# A nanobody against a CGNR zinc finger protein

An arginine, flanked by an isoleucine and a glutamate, sat in the middle of a short strand at the heart of this site. Around it lay helix ends and loops rich in charged side chains. The target was a zinc finger CGNR domain-containing protein from Actinomycetes, possibly just one domain of it, and the binder was a 126-residue nanobody. All the structures and outcomes here came from computation, and none was checked at the bench.

Target sequence: MSFAFVSGDLALDFLGTLKWRDGDQEELLSSPRDLASWALQAGVMTEPPRLSAAQFTALVELRESVYRLVKGTLAGSGWPEEDLRRVNSYADAPAPSFTLTDTGVRRHGTARSLGGEIARAAAELLSRRDELVIRECGRDDCTRIFIDRSRTGNRRWCDMEECGNRIKAAQYRARRRAQ

Starting nanobody: QVQLVESGGGLVQAGGSLRLSCAVSGRTSRVYTAGWFRQAPGKEREFVAGINWNSGRSYVADSAKGRFTISRDNAKNSVYLQMDSLKPEDTALYYCAAGNFYSGRISESPEAYDYWGQGTQVTVSS

The two are predicted to dock like this:
């Protein structure tokens, strides 16, 4: 299963690595290697970061802190103090190092710099919330959160292929054939 | 699944008042915005008023400003439209709507809303 980058925001894409949060949850980050792969696919880094088991656990906890802050923002409730401290702690981390080469920019860093990029994206999102349309997917069992940048604010699904009715039926048939 | 059931419609004389109610049930934790729309025969569905579910921030369309008030009661999972100084032009089928979205400016677009009630008829006689 590959990661989806459909939310229009780095922090929201990171939240999407835990799917179906209100139901039979699917954890896409099963290991430090999965998280390093996510960092590459998200474009935060061009080289996989080295992540210890402890660092991996802490970054998954950062994901859940960001989720609670975003949900609290949407629901109009307060921000849990512990979650705010966790995000602010990471947001203070240095950015990944940049090296310009003749084939492009190389980005590399640590667990702290990965968490920093995510936390800074979350802080920016939350600070600009009233300038955005932040939507939860219209499919009842999907809990992915995305920024709706459509012209009339009417994008209802995080991904037409996964959560749209027509494409859902096609994906179901394709999976059955691939047995 | 979120279900919306409107009530409180009816026949009223011009200048009168009416209070519409919308009971919201199901997975209400994902509802961040609610609103009222109306549709007169032969016309498109138009926005009347909207409210952020938890903050209570509201917006009323220009055609109803000063006459209509939207409110919510989180304990009853309900949204209300108080309609005062009613005019024959207010005659329409009134729909409750709810959405899984947050925005600083409450959307007036029907396409932004995920859930809809069946509507309750309001008829204002002259």
């Amino acid at each position: 299963m590959s990661f989806a980058f459909v939310s229009g925001d780095l922090a929201l894409d990171f939240l999407g690595t835990l799917k179906w949060r209100d139901g039979d949850q699917e954890e896409l980050l099963s290991s430090p290697r999965d998280l390093a792969s996510w960092a590459l696919q998200a474009g935060v880094m061009t080289e996989p970061p080295r992540l210890s088991a402890a660092q991996f656990t802490a970054l998954v906890e950062l994901r859940e802190s960001v989720y609670r802050l975003v949900k609290g923002t949407l629901a109009g409730s307060g921000w849990p103090e512990e979650d705010l401290r966790r995000v602010n702690s990471y947001a203070d981390a240095p950015a990944p190092s940049f090296t310009l080469t003749d084939t492009g920019v190389r980005r590399h860093g640590t667990a702290r710099s990965l968490g920093g990029e995510i936390a800074r994206a979350a802080a920016e999102l939350l600070s600009r919330r009233d300038e955005l349309v932040i939507r939860e997917c219209g499919r009842d069992d999907c809990t992915r959160i995305f920024i709706d940048r459509s012209r009339t604010g009417n994008r209802r699904w995080c991904d037409m292929e996964e959560c749209g009715n027509r494409i859902k039926a096609a994906q179901y048939r394709a999976r059955r054939r691939a047995q | 699944q979120v279900q919306l059931v409107e009530s409180g419609g009816g026949l009223v004389q011009a200048g009168g008042s009416l209070r519409l109610s919308c009971a919201v049930s199901g997975r209400t934790s994902r509802v961040y915005t609610a609103g009222w729309f109306r549709q007169a025969p032969g016309k498109e569905r138009e926005f009347v008023a909207g409210i952020n579910w938890n903050s209570g921030r509201s917006y009323v369309a220009d055609s109803a400003k000063g006459r209509f008030t939207i409110s919510r009661d989180n304990a009853k999972n309900s949204v209300y439209l108080q309609m005062d100084s009613l005019k024959p032009e207010d005659t329409a089928l009134y729909y409750c709507a709810a959405g899984n979205f947050y925005s600083g400016r409450i959307s007036e677009s029907p396409e932004a809303y995920d859930y809809w009630g069946q509507g309750t008829q309001v008829t204002v006689s002259s």

Residues are numbered sequentially along each chain, not by an antibody scheme. At the start, the nanobody's CDR3 ran along the target's I134–R135–E136 strand. CDR1 reached the target's K71, E136 and the C137–C142 loop, while CDR2 met its A75 and D130.

## 1. R30K and W53R

The first design combined R30K in CDR1 with W53R in CDR2, and predicted binding was stronger. R30 had formed a salt bridge with the target's E136 and hydrogen bonds to the backbone of C137, D140 and C142. K30 still lay against E136 without the bridge, and bonded to the backbone of C137, R139 and C142. A lysine's compact charged tip can suit such a cluster of carbonyls.

W53 had made no steady contact, and R53 only grazed the target's A75. Next door, the nanobody's N54 moved its hydrogen bond from the backbone of A75 to that of T73. Neither swap could be credited alone, and both were carried forward.

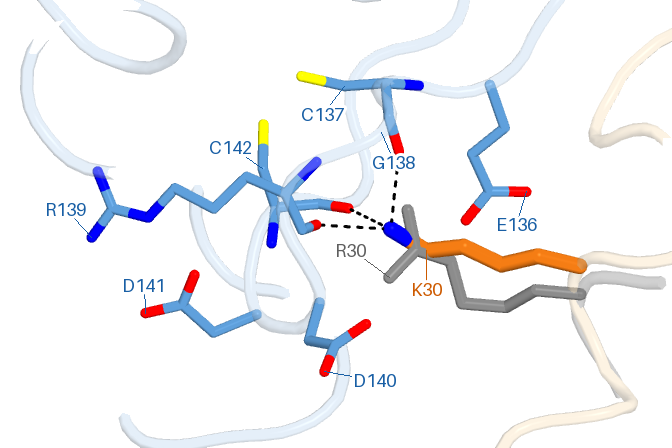
R30K beside the target's E136 and C137–C142 loop, with the old side chain in gray, the new one in orange and target residues in blue. In every panel, a dashed line is a polar contact in that particular model; the discussion ignores those that don't recur across predictions.

## 2. S103K

S103K, in CDR3, weakened predicted binding relative to the best design so far. Serine had rested against the target's V133, and lysine did the same without finding a charged partner. The contacts did not explain the decline, and serine stayed.

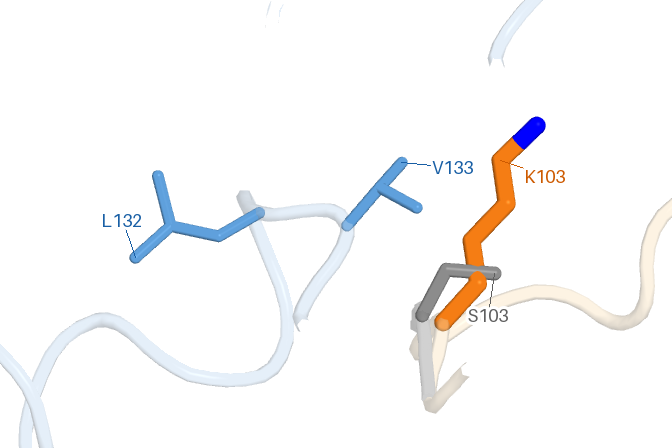
S103K with the target's L132 and V133.

## 3. R57Y

With R57Y in CDR2, predicted binding was weaker. R57 had formed a salt bridge with the target's D130, whereas tyrosine made no steady contact. A neutral ring has neither the charge nor the flexible reach of arginine, so the lost ion pair was the likely cost. R57 was retained.

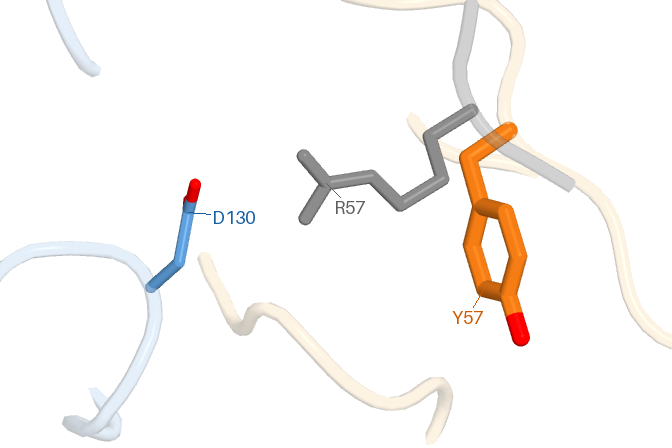
R57Y with the target's D130.

## 4. Y32L, N54L and A112H

This design changed all three CDRs, with Y32L, N54L and A112H, and predicted binding was far weaker. No reliable pose emerged, so only the old contacts could be read. Y32 had hydrogen-bonded to the target's K71 and E136 while lying against L74 and A75. N54 had bonded to the T73 backbone and touched A75 and G76, and A112 had used its own backbone to bond to R135.

Leucine cannot make the side-chain hydrogen bonds of tyrosine or asparagine, which may have mattered, but the three swaps could not be separated. None was kept.

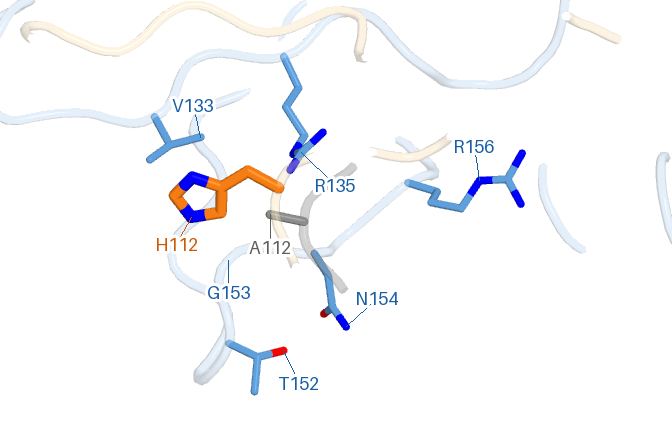
A112H with the target's V133, R135, T152–N154 and R156.

## 5. S103I

Placing isoleucine in CDR3, S103I, made predicted binding much weaker. Unlike serine, I103 did not rest on the target's V133 and only brushed D130. The nanobody's F101 also came off V133, and its N54 lost T73 and G76.

New contacts appeared elsewhere, from K30 to the target's E136, Y32 to K71 and N52 to the L74 backbone, but did not compensate. Isoleucine branches close to the main chain and may have changed how the loop sat. The swap was dropped.

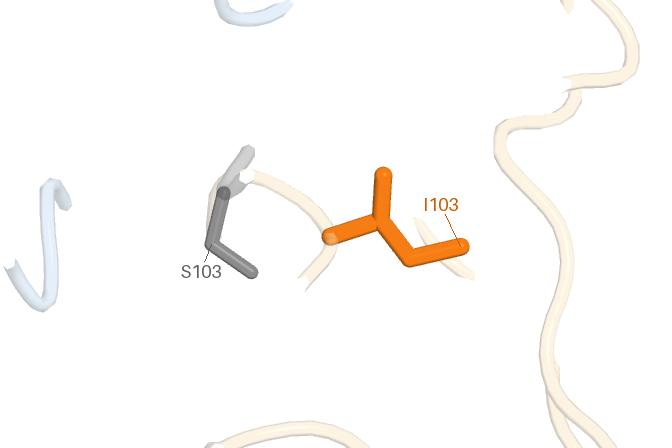
S103I, with the old binder laid onto the new pose and no target residue near enough to be drawn.

## 6. A112H

On its own, A112H gave weaker predicted binding. Histidine kept the backbone hydrogen bond to the target's R135 and added contact with G153, but over in CDR2, N54 lost its bond to the T73 backbone. The larger side chain may have nudged the whole nanobody. It was not adopted here, and this smaller decline suggested that it had not caused the collapse of design 4 by itself.

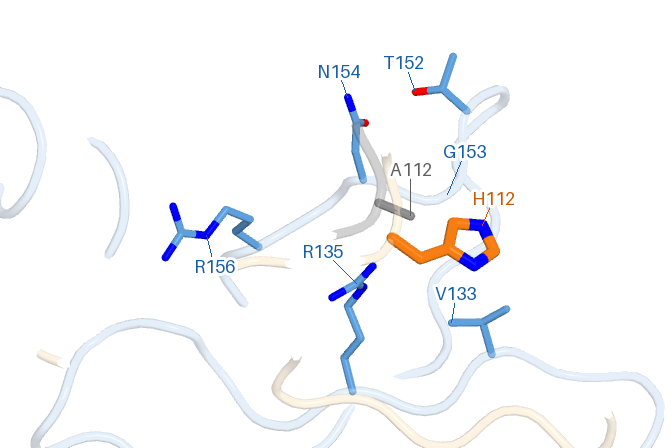
A112H alongside the target's V133, R135, G153 and neighboring residues.

## 7. Y102D

Predicted binding weakened with Y102D in CDR3. The tyrosine had lain against the target's L74 and R129, hydrogen-bonded to D130, and paired backbone to backbone with I134. Aspartate preserved that pairing and the L74 contact, and formed a salt bridge with R129, but lost the bond to D130.

An exposed ion pair was apparently a poor trade for a broad ring covering leucine and the stem of an arginine. Y102 remained.

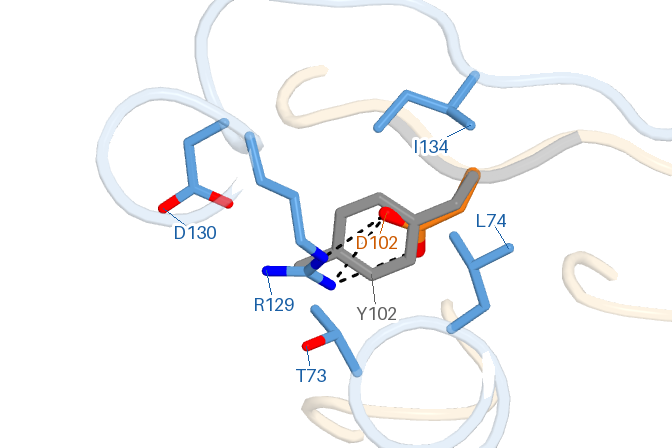
Y102D with the target's T73, L74, R129, D130 and I134.

## 8. S103K, P110A and A112H

Three CDR3 swaps came together, S103K, P110A and A112H, and predicted binding became stronger. K103 lay against the target's E131 as well as V133. H112 touched V133 and G153 and kept the backbone bond to R135. Position 110 made no steady contact as either proline or alanine.

The telling changes were in the neighbors. The nanobody's G104 and R105 formed backbone-to-backbone hydrogen bonds with the target's R129 and D130, respectively, and R105 gained a salt bridge with E131. Y102 gave up its bond to D130.

S103K and A112H had each been unfavorable alone, so context mattered. Removing proline's constraint may have let the loop settle differently, though P110A was never tried by itself. All three entered the best design so far.

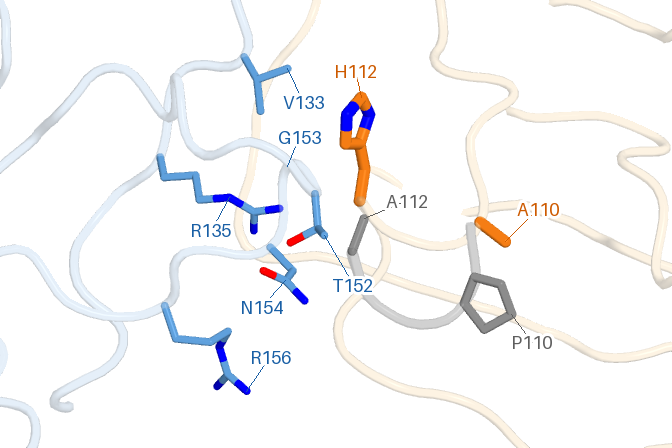
A112H and P110A with the target's V133, R135, T152–N154 and R156.

## 9. Y32F, N52G and F101S

Y32F, N52G and F101S, one in each CDR, sharply weakened predicted binding. The complex could not be modelled with confidence. Phenylalanine at 32 lacked the hydroxyl suited to bonding with the target's K71 and E136. Serine at 101 removed the ring that had covered V133 and R135. N52 had only skimmed L74, although a glycine there could have loosened CDR2. Any of these might have contributed, and all were discarded.

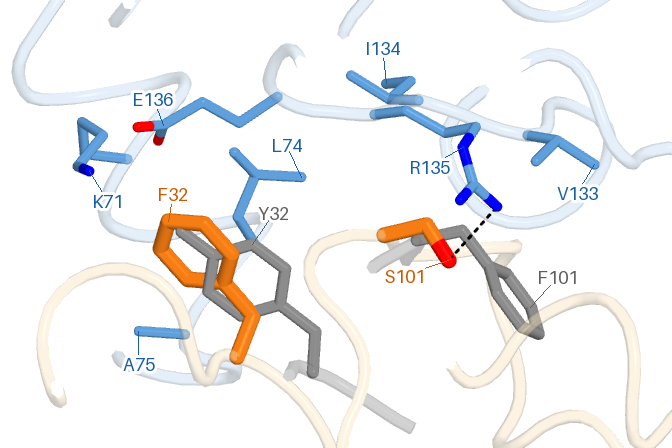
Y32F and F101S with the target's K71, L74, A75 and V133–E136.

## 10. Y102L, K103S and H112L

After Y102L, K103S and H112L, all in CDR3, predicted binding was far weaker. Again there was no dependable pose. Y102 had spanned the target's T73, L74 and R129, K103 had touched E131 and V133, and H112 had reached V133 and G153. The design removed a broad ring and undid much of the combination from design 8, so the loss could not be pinned on one position. The best design so far stood.

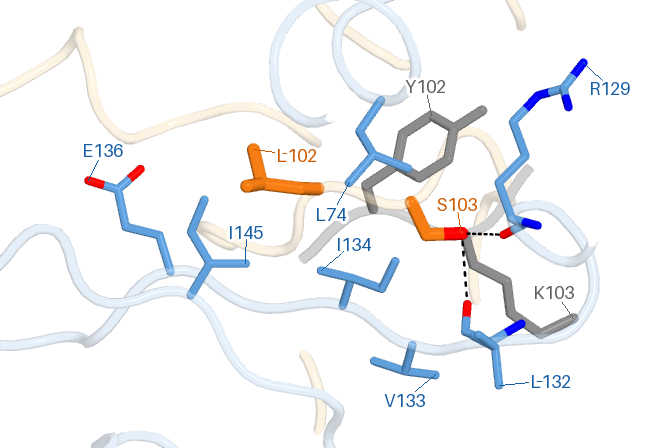
Y102L and K103S with target residues including L74, R129, V133 and I134.

## 11. S55M

S55M in CDR2 strengthened predicted binding. Serine had just grazed the target's A75 and G76, and methionine made no steady contact at all. Around it, the nanobody's R53 settled onto A75 as N54 came off it, and R57 moved near the like-charged R129 of the target. These contacts offered no clear reason for the gain, which may have come indirectly from the shape of CDR2. M55 was carried forward.

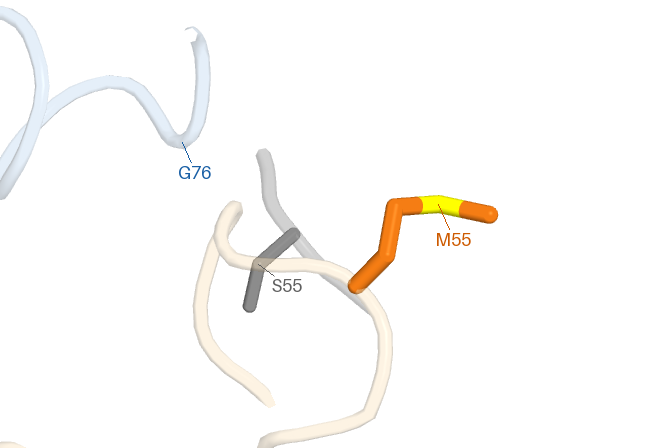
S55M with the target's G76.

## 12. D114N

The CDR3 swap D114N left predicted binding essentially unchanged. D114 had formed salt bridges with the target's R135 and R156, whereas asparagine kept only a hydrogen bond to R135. Meanwhile, the nanobody's K30 gained a salt bridge with E136, and N100 added bonds to R135 and the E136 backbone. Those gains may have offset the lost charge pairing. With no advantage to the swap, D114 stayed.

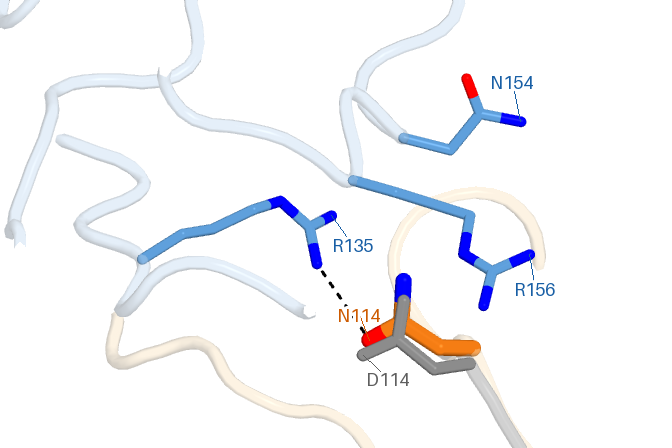
D114N with the target's R135, N154 and R156.

## 13. Y32L, G104A and D114E

Combining Y32L in CDR1 with G104A and D114E in CDR3 made predicted binding much weaker. No trustworthy pose was found. Leucine again removed the tyrosine's bonds to the target's K71 and E136. Alanine added a methyl group where G104 had paired with the R129 backbone, and glutamate lengthened the acid facing R135 and R156.

None was kept. Every design that replaced Y32 had now lost its pose, though always with other swaps present.

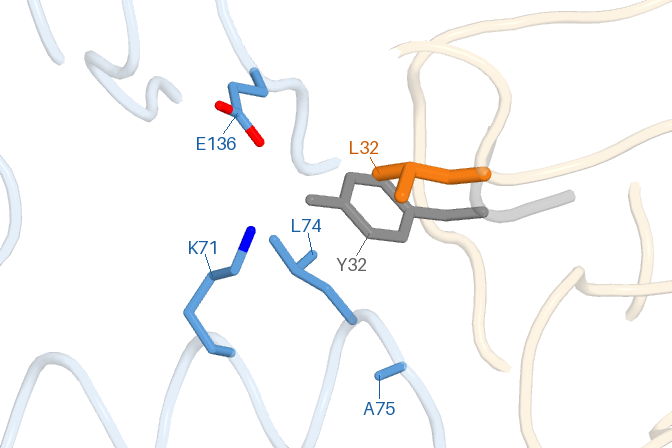
Y32L with the target's K71, L74, A75 and E136.

## 14. G104R and E111Y

Predicted binding fell steeply with G104R and E111Y in CDR3. The nanobody had no well-defined position on the target. G104 had made a close backbone approach to the target's R129, where an arginine could bring both crowding and charge repulsion. E111 had only lightly touched R135, T152–N154 and R156, but tyrosine removed a negative charge from that basic neighborhood. Either could have been responsible, and both were set aside.

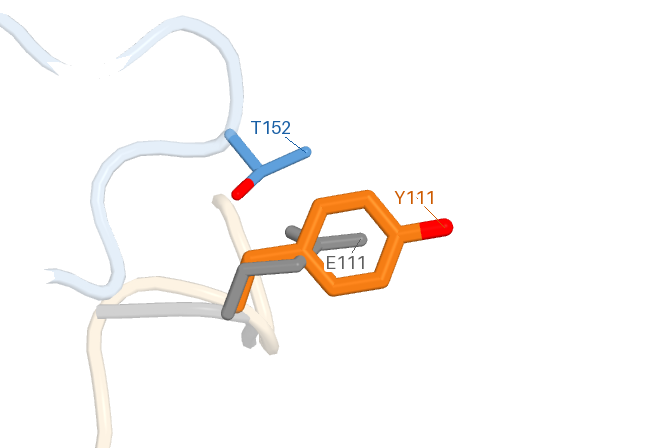
E111Y with the target's T152, shown with the variant laid onto the earlier design's pose.

## 15. F101A

The single CDR3 swap F101A gave far weaker predicted binding. Phenylalanine had covered the target's V133 and R135, while alanine reached only R135. Elsewhere, the nanobody's R27 lost its packing on D140, Y102 left T73, and R57 drew away from R129. New hydrogen bonds from N100 to R135 and E136, and from Y102 to D130, did not make up the difference.

The ring probably sheltered the valine and the arginine's stem from water while steadying CDR3. F101 was kept, and its importance here could also help explain design 9.

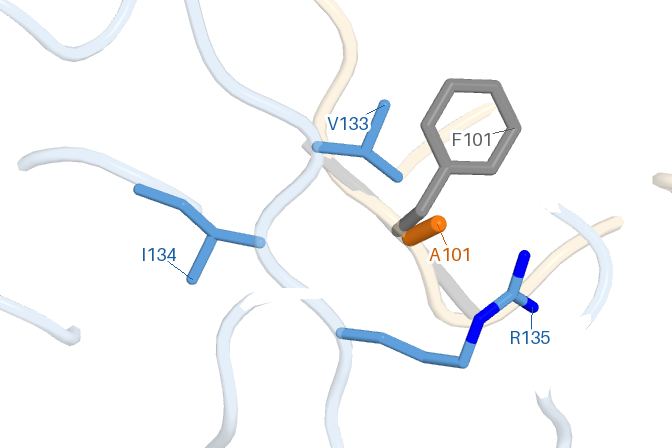
F101A with the target's V133, I134 and R135.

## The resulting nanobody

Design 11 was the best overall, carrying R30K, W53R, S55M, S103K, P110A and A112H. Its predicted binding was far stronger than that of the starting nanobody, and its interface was modelled with confidence.

Final sequence: QVQLVESGGGLVQAGGSLRLSCAVSGRTSKVYTAGWFRQAPGKEREFVAGINRNMGRSYVADSAKGRFTISRDNAKNSVYLQMDSLKPEDTALYYCAAGNFYKGRISESAEHYDYWGQGTQVTVSS

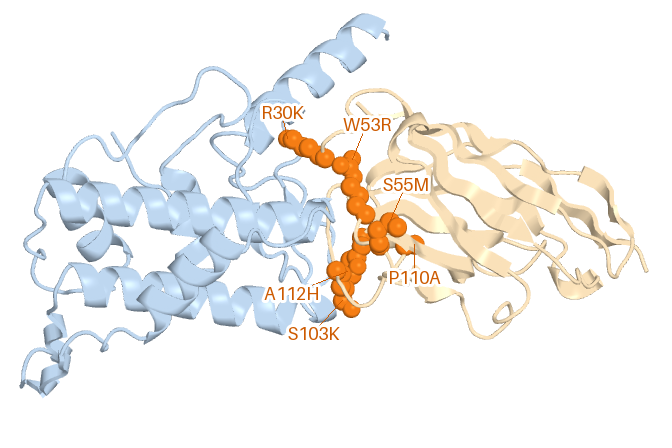
The whole final complex, with the target in pale blue, the binder in pale orange and side chains that differ from the start as orange spheres.

## What this target wants

The predictions favored a CDR3 that paired its backbone with the target's I134 and E136 through nanobody positions 102 and 100, and with R129 and D130 through 104 and 105. Single swaps supported an aromatic ring at 101 over the target's V133 and R135, another at 102 against L74 and R129, and a positive side chain at 57 facing D130.

Less directly, they favored tyrosine at 32 for the target's K71 and E136, glycine at 104, and lysine at 30 for the C137–C142 loop, introduced together with R53. K103 and H112 were favorable only as a set with A110. Methionine at 55 helped without steady contact, and 114 accepted either aspartate or asparagine.

The swaps to avoid were those that shrank the rings at 101 or 102, removed the charge at 57, or put isoleucine at 103. Replacing Y32 or G104 also looked risky, although neither was changed alone.